Engineer: The target is inorganic pyrophosphatase from Halobacteria, possibly one domain of it, and the binder is a 74-residue miniprotein.
Target sequence: MTGPLNLVTDVEQDFENGSVPETFMGVQTIPMGSRIKYEYRQEIPGIILDRMLHSEVRYPGGYGFIPQTNAGDGDPLDVLVLLEDPLLPGTVLEVQPVGVLRMLDDGEDDDKIVAKPVDEPRLDHVESREDIPEHERAEIEEFFKTYKNLEDDPDVVTNGIGPAEEAYDIVESGAERFTEES
Starting binder sequence: SGKYAAPYIFLIAAYYAAKYGWMSEDEIRKQLRMTMRPLKLTEEEVIRVARMVAEENGIDWEELLRLVRRLLAN
Both the structures and the effects on binding are computed, presumably reasonable guesses from a model, and nothing here has been measured.

Engineer: The first variant changes Gln31, in the binder's helix 2, to lysine. Does Q31K give this binder better affinity for the target than the starting design has?

Analyst: No, much poorer affinity is predicted, so the starting design remains the best so far. In it, the Gln31 side chain hydrogen-bonds to the backbone of the target's Pro86 and Leu88 and also rests against Leu87. With Lys31 the model no longer finds a placement it trusts, so there are no new contacts to read. A likely reason is that a longer, charged chain can't stand in for glutamine's neutral amide here.

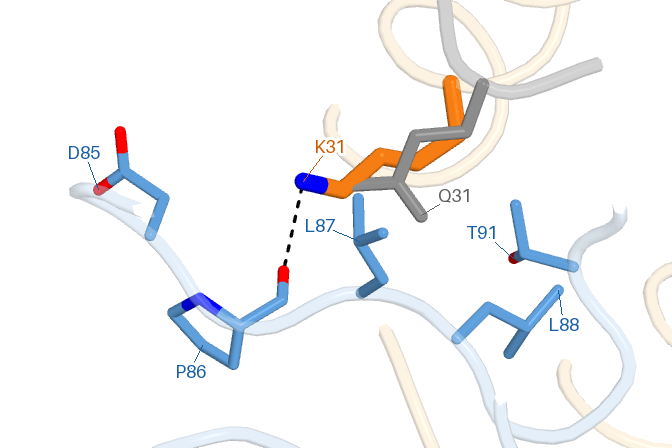
Close-up of Q31K, with the old side chain in gray, the new one in orange, and target residues including Pro86, Leu87 and Leu88 in blue. Dashes in these pictures mark polar contacts in a single prediction; some don't hold up in repeat predictions, and the text doesn't count them.

Engineer: Next is Ala14, in the middle of helix 1, again on the starting design. Should A14L be avoided?

Analyst: Yes, predicted binding drops sharply, and the starting design stays in front. Ala14 makes only marginal contact with the target's Leu88. Leucine is greasy too, so polarity isn't the obvious problem; its extra bulk probably is. The model gives no dependable pose for the variant, so that remains an inference.

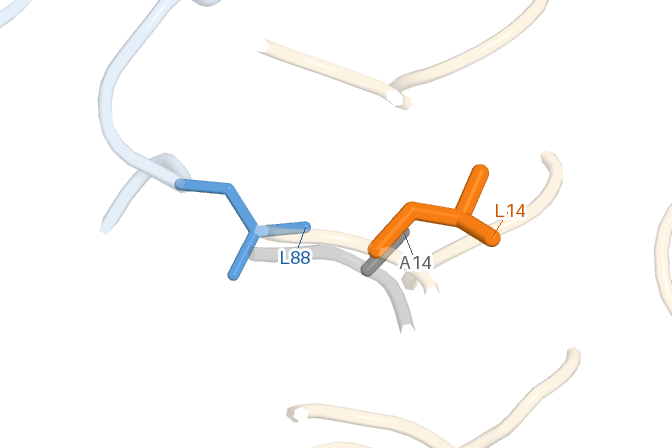
Close-up of A14L, with the target's Leu88.

Engineer: One residue earlier in helix 1 is Ala13. Does the A13D variant enhance binding of the binder to the target?

Analyst: No, it is predicted to reduce binding, and the starting design is kept. Ala13 sits directly against the target's Leu88. Aspartate would bring a negative charge to that oily contact, which plausibly costs more than it returns. Here too the model can't place the variant with confidence.

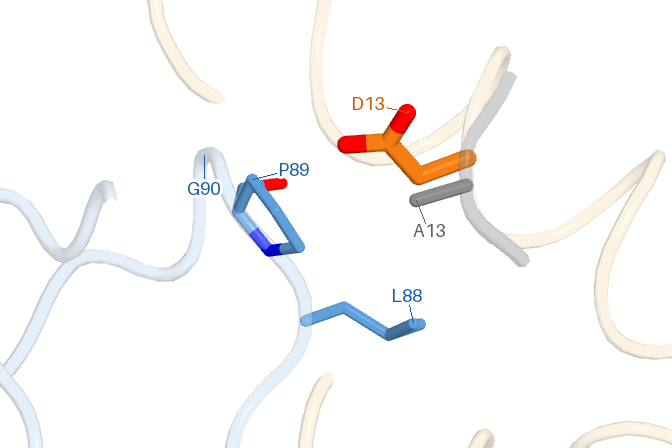
Close-up of A13D, with the target's Leu88, Pro89 and Gly90.

Engineer: Helix 1 also carries Ile9, and the swap is to valine, one carbon smaller. I would like to ask, if you don't mind, whether I9V is bad news for the binding of the binder.

Analyst: No, it's good news: binding is predicted to improve, and I9V is carried forward as the best design so far. Ile9 packs against the target's Gly46, Ile47, Pro89 and Gly90, and Val9 touches the same four residues. The contacts therefore don't explain the gain. What they do show is that the slightly smaller side chain keeps the greasy surface this pocket meets.

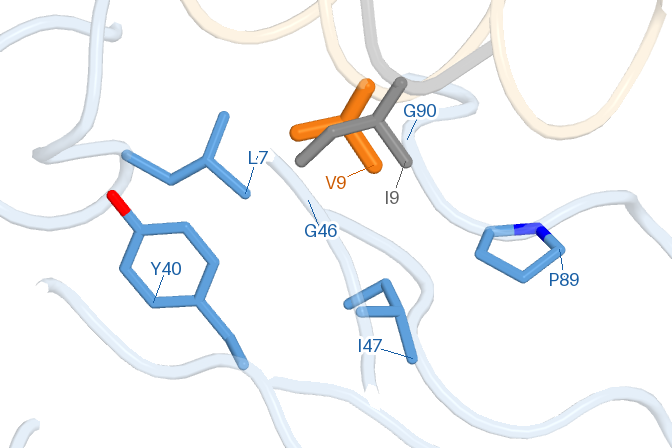
Close-up of I9V, with target residues including Gly46, Ile47, Pro89 and Gly90.

Engineer: Further along helix 1 is Ala17. Does A17R give this binder better affinity for the target than the best design so far has?

Analyst: No, far poorer affinity is predicted, and the I9V design stays the best. Ala17 only grazes the target's Leu88. Arginine is both much larger and charged, and either property could be unwelcome beside a leucine. The model settles on no reliable pose, so the two can't be separated.

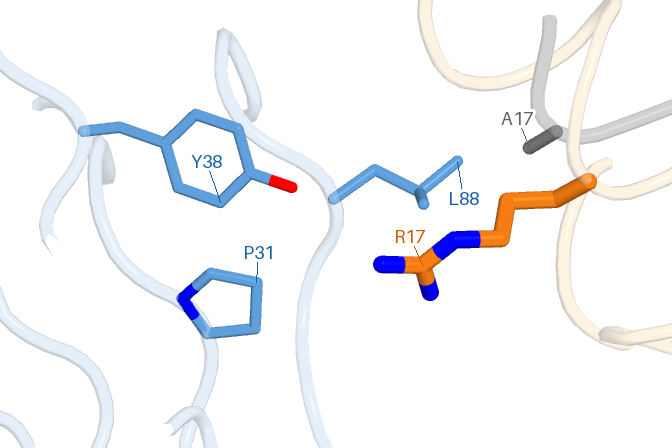
Close-up of A17R, with the target's Pro31, Tyr38 and Leu88.

Engineer: Ile12 is in helix 1 as well, and the swap is to a polar residue. Should I12Q be avoided?

Analyst: Not necessarily; it's predicted to be about neutral, so the I9V design isn't replaced. Ile12 has a slight contact with the target's Pro45, and Gln12 has an equally slight one with Gly46 and Ile47. Around it, Ala5 picks up Asn6 and Val9 picks up Tyr40, while Met34 loses Leu87. With weak contacts on both sides of the swap, a small net effect is unsurprising.

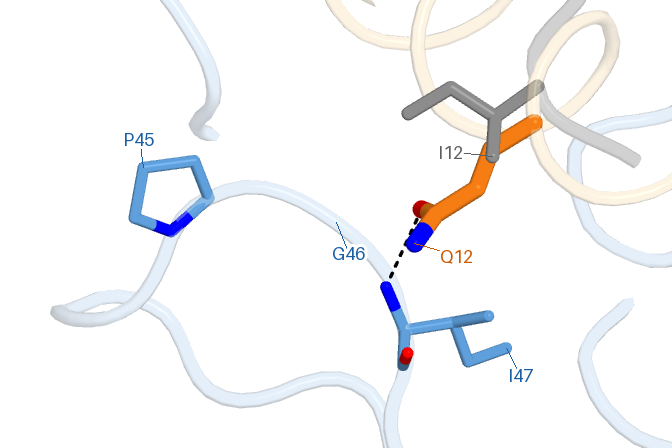
Close-up of I12Q, with the target's Pro45, Gly46 and Ile47.

Engineer: Moving to helix 2, Ile28 becomes tryptophan. Does the I28W variant enhance binding of the binder to the target?

Analyst: No, it is predicted to reduce binding severely, and the I9V design still leads. Ile28 packs against the target's Leu88. Tryptophan is hydrophobic too, but far larger, so the likeliest trouble is size. No trustworthy pose comes out for the variant, which leaves the details unknown.

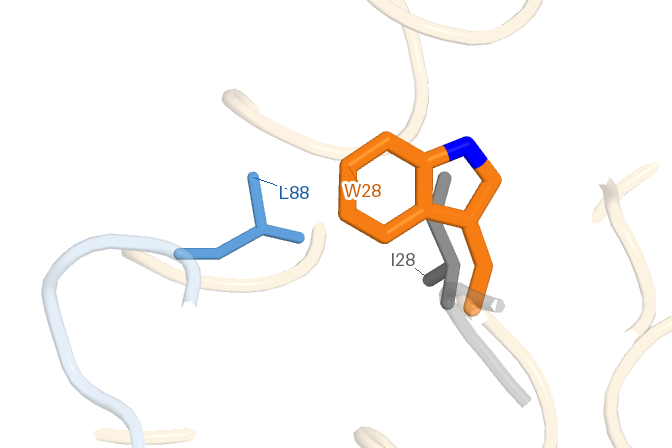
Close-up of I28W, with the target's Leu88.

Engineer: Gly2 lies in the loop before helix 1, near the target's Asp10 and Val11. I would like to ask, if you don't mind, whether G2R is bad news for the binding of the binder.

Analyst: Neither good nor bad: predicted binding is about the same, and the I9V design is kept. Gly2 has almost no contact with the target, while Arg2 packs on Asp10 and forms a salt bridge with it. The opposite charges suit each other, yet the prediction shows no net benefit, and the contacts don't say what offsets it.

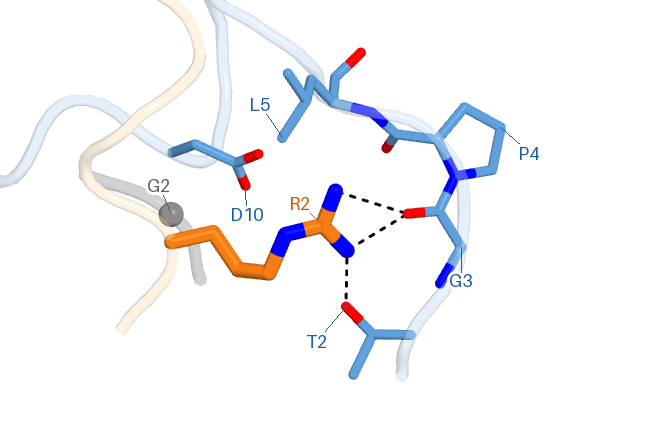
Close-up of G2R, with target residues including Leu5 and Asp10.

Engineer: Back in helix 1, Tyr8 is changed to histidine. Does Y8H give this binder better affinity for the target than the best design so far has?

Analyst: No, poorer affinity is predicted, so the I9V design holds its place. Tyr8 lays its aromatic ring against the target's Pro45. His8 makes no lasting contact with the target at all. Histidine's ring is smaller and more polar, which probably makes it a weaker partner for a proline.

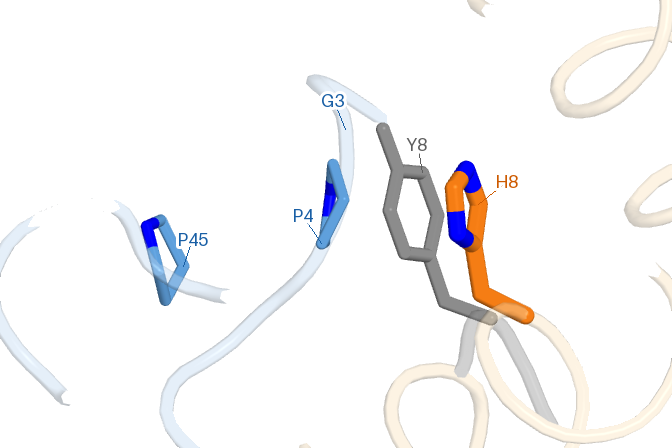
Close-up of Y8H, with the target's Gly3, Pro4 and Pro45.

Engineer: Now two swaps come together: Ala5 in helix 1 becomes phenylalanine, and Arg37 in helix 2 becomes alanine. Should A5F with R37A be avoided?

Analyst: Yes, predicted binding drops steeply, and the I9V design remains the best. Ala5 packs on the target's Leu7, and Arg37 only brushes Asp119. Phenylalanine would be a large addition where alanine fits, but the model offers no firm pose, and this pair can't show which swap does the harm.

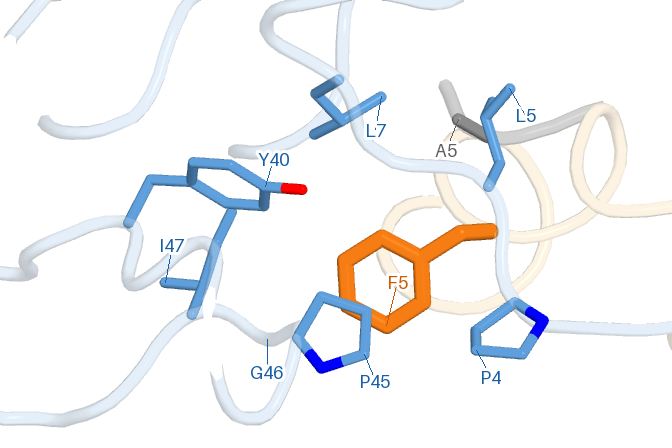
Close-up of A5F, with target residues including Leu5, Leu7 and Pro45.

Engineer: The same A5F swap returns with a different partner, F10Q, also in helix 1. Does the A5F, F10Q variant enhance binding of the binder to the target?

Analyst: No, a large loss of binding is predicted, and the I9V design stays. Phe10 packs on the target's Leu88, Gly90 and Thr91, and glutamine would trade that aromatic surface for a polar chain. Ala5 is again the small residue against Leu7. Either swap could be costly, and with no confident placement the blame can't be divided.

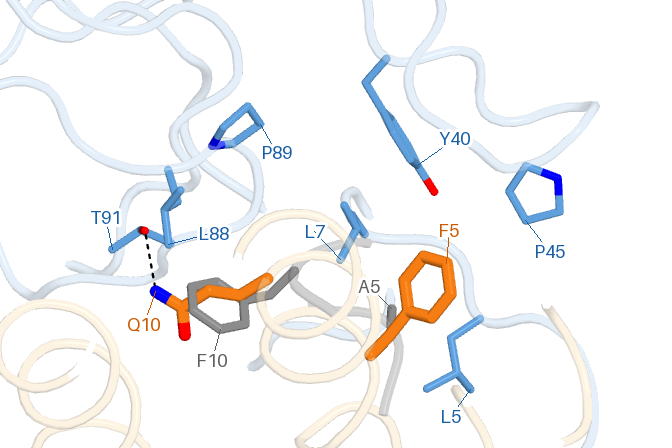
Close-up of A5F and F10Q, with target residues including Leu7, Leu88 and Thr91.

Engineer: Another pair: Ala5 becomes isoleucine, and Pro38 in helix 2 becomes glycine. I would like to ask, if you don't mind, whether A5I with P38G is bad news for the binding of the binder.

Analyst: Yes, it's very bad news in the prediction, and the I9V design is still the one to beat. Ala5 touches the target's Leu7, and Pro38 packs on Met25. Glycine has no side chain to keep that second contact, while isoleucine adds bulk at the first. The model can't place this variant reliably, so neither swap can be singled out from this result.

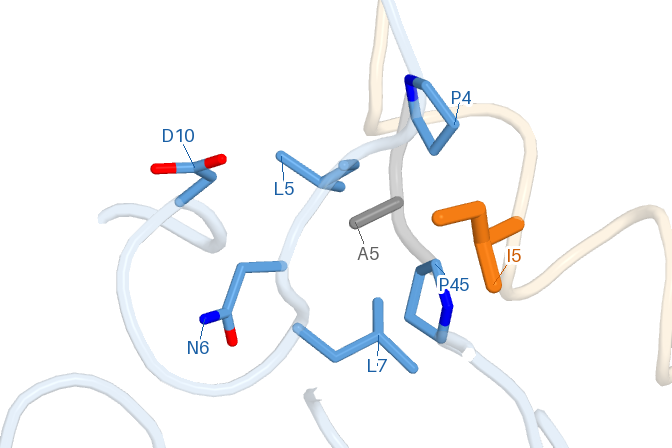
Close-up of A5I, with target residues including Leu5, Asn6 and Leu7.

Engineer: Then A5I alone, with Pro38 left in place. Does A5I give this binder better affinity for the target than the best design so far has?

Analyst: No, much poorer affinity is predicted even without P38G, so the I9V design is retained. This time there are contacts to compare: Ala5 packs on the target's Leu7, and Ile5 on Leu5, Asn6 and Leu7. More contact goes with a worse prediction, so the contacts don't explain the loss. Crowding by the larger side chain is a possible cause. A5I is damaging by itself, while the effect of P38G stays unknown.

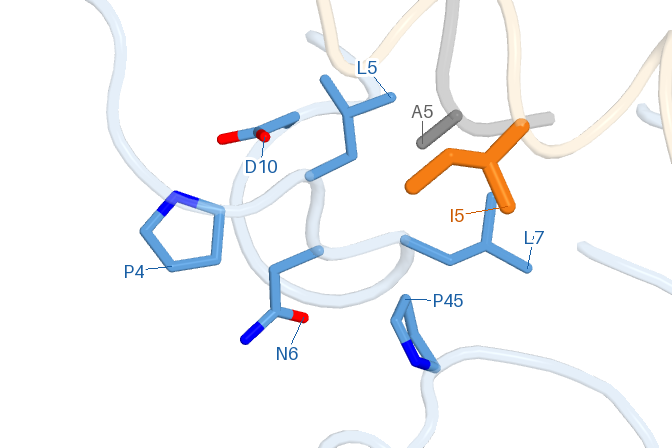
Close-up of A5I as a single swap, with target residues including Leu5, Asn6 and Leu7.

Engineer: The next position is in helix 3, where Met52 sits against the target's Met1. Should M52R be avoided?

Analyst: No, it's predicted to boost binding, and it joins I9V in the best design so far. Met52 packs on Met1 only. Arg52 keeps that contact, adds Leu5, and its side chain hydrogen-bonds to the backbone of Gly3. Ala5 also gains contact with Asn6. The long, polar-tipped arginine probably helps by combining packing with a hydrogen bond.

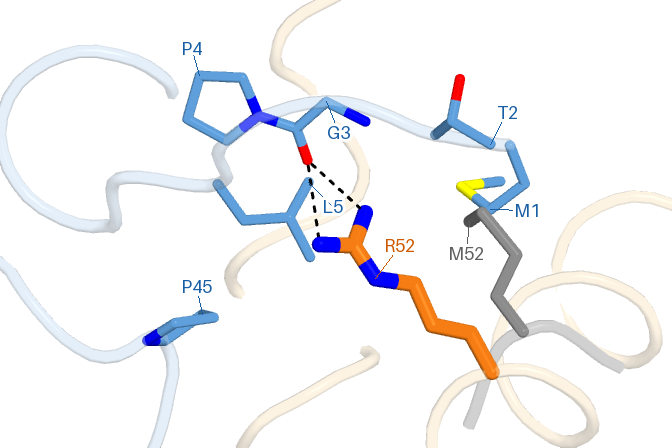
Close-up of M52R, with target residues including Met1, Gly3 and Leu5.

Engineer: Two swaps again: Pro38 in helix 2 becomes leucine, and Arg48 in helix 3 becomes glutamate. Does the P38L, R48E variant enhance binding of the binder to the target?

Analyst: Yes, it is predicted to enhance binding, and both swaps are carried forward. Pro38 packs on the target's Met25, whereas Leu38 reaches Met25, Val92 and Leu93. Residue 48 has only a faint contact with Met1 before and after. Elsewhere, Met23 gains Pro86 and Leu39 gains Val92, while Met34 loses Leu87 and Thr91. Leucine's added greasy contact is a plausible source of the gain, but the swaps aren't separated, so R48E may contribute too.

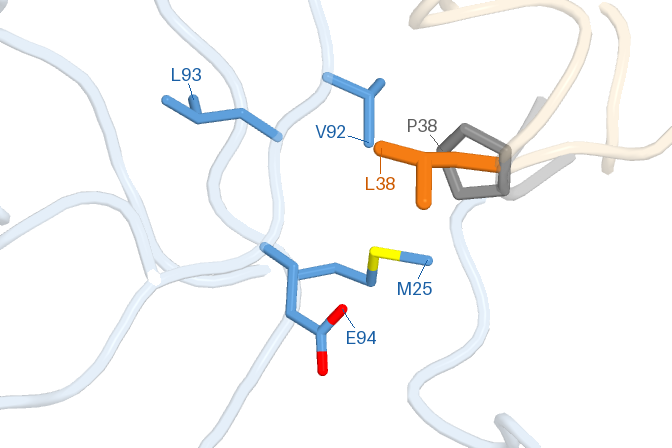
Close-up of P38L, with the target's Met25, Val92, Leu93 and Glu94.

Engineer: Position 52 comes up again, now going from arginine to glutamate. I would like to ask, if you don't mind, whether R52E is bad news for the binding of the binder.

Analyst: Yes, it's bad news: weaker binding is predicted, and the best design so far keeps Arg52. Glu52 still packs on the target's Met1 but loses Leu5 and the hydrogen bond to the Gly3 backbone. Val9 also loses its contact with Leu7. The shorter side chain, with its charge reversed, seems unable to replace what arginine does here.

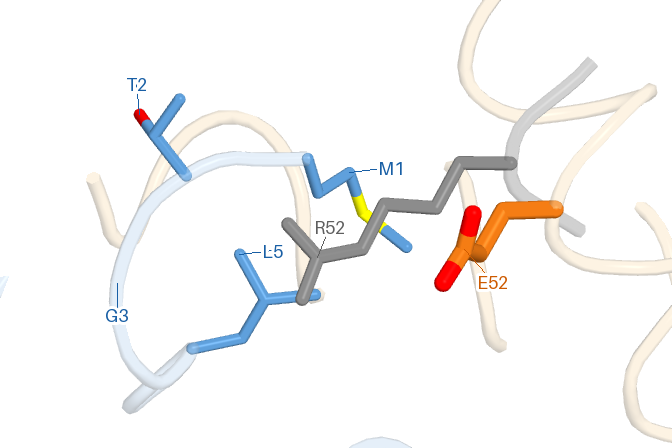
Close-up of R52E, with the target's Met1, Thr2, Gly3 and Leu5.

Engineer: I12Q gets a second look, this time on a design that also holds M52R, P38L and R48E. Does I12Q give this binder better affinity for the target than the best design so far has?

Analyst: Yes, better affinity is predicted this time, and I12Q is carried forward. In this background Ile12 has no steady contact with the target, while the Gln12 side chain hydrogen-bonds to the backbone of Ile47. Tyr8 gains Gly46, and Val9 gains Tyr40 and Gly46, against the loss of Leu39's contact with Val92. The earlier, neutral attempt showed no such hydrogen bond, which may account for the difference.

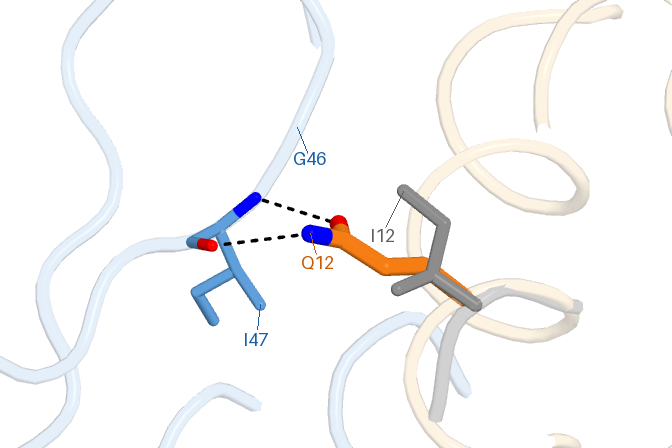
Close-up of I12Q in the later design, with the target's Gly46 and Ile47.

Engineer: Arg52 is changed once more, to histidine. Should R52H be avoided?

Analyst: Yes, predicted binding drops, so Arg52 stays. His52 keeps the target's Met1 but, like Glu52, loses Leu5 and the hydrogen bond to the Gly3 backbone. Two contacts appear elsewhere, Gln31 hydrogen-bonding to Thr91 and Leu39 packing on Val92, but they evidently don't make up for it. Histidine is shorter than arginine, which probably limits its reach.

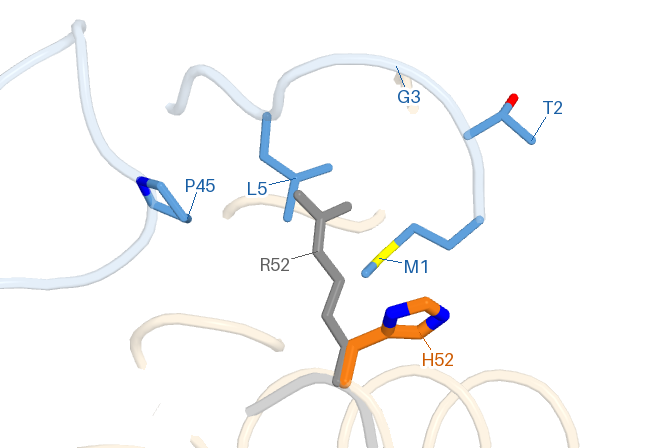
Close-up of R52H, with target residues including Met1, Gly3 and Leu5.

Engineer: Which design is the overall best, then?

Analyst: The one with I9V, M52R, P38L, R48E and I12Q together, predicted to bind far better than the starting design.
Final binder sequence: SGKYAAPYVFLQAAYYAAKYGWMSEDEIRKQLRMTMRLLKLTEEEVIEVARRVAEENGIDWEELLRLVRRLLAN

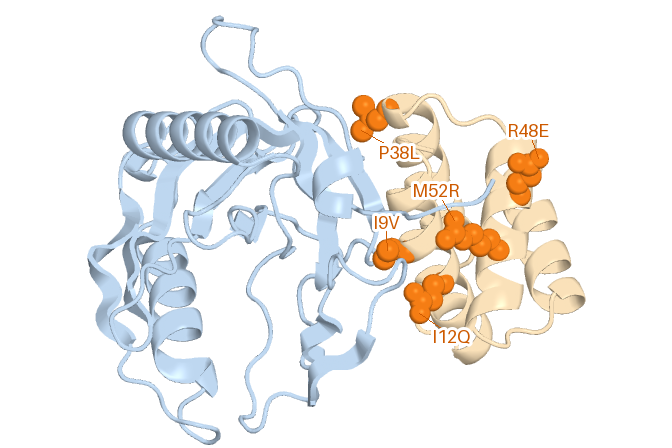
The whole final complex, with the target in pale blue, the binder in pale orange, and the side chains that differ from the start as orange spheres.

Engineer: What does this target want from a binder?

Analyst: Mostly a close-fitting greasy face, with a few well-placed polar side chains at the target's backbone. On helix 1, the predictions favor small residues at 5, 13, 14 and 17. Isoleucine at 5, leucine at 14 and arginine at 17 all cost a great deal, and aspartate at 13 costs less but still hurts. Valine suits position 9, against Gly46, Ile47, Pro89 and Gly90, and tyrosine is preferred to histidine at 8, near Pro45. Phe10 covers Leu88, Gly90 and Thr91, but it was only changed alongside A5F, so its own importance is unproven.

On helix 2, Ile28 is favored over tryptophan against Leu88, and Gln31 over lysine, since its neutral side chain hydrogen-bonds to the backbone of Pro86 and Leu88. Thr35, never varied, makes a similar bond to Val92. Leucine at 38 looks useful against Met25, Val92 and Leu93, though its benefit can't be separated from that of R48E.

On helix 3, arginine is the best of the four residues tried at 52, because it alone pairs packing on Met1 and Leu5 with a hydrogen bond to the Gly3 backbone. Glutamine at 12 helps only in the later design, where it bonds to the backbone of Ile47.

What to avoid, on these predictions, is bulk or charge where helix 1 lies close to the target, and counting contacts as if each one must pay. A5I gains contacts and gets much worse, and G2R gains a salt bridge for no net benefit.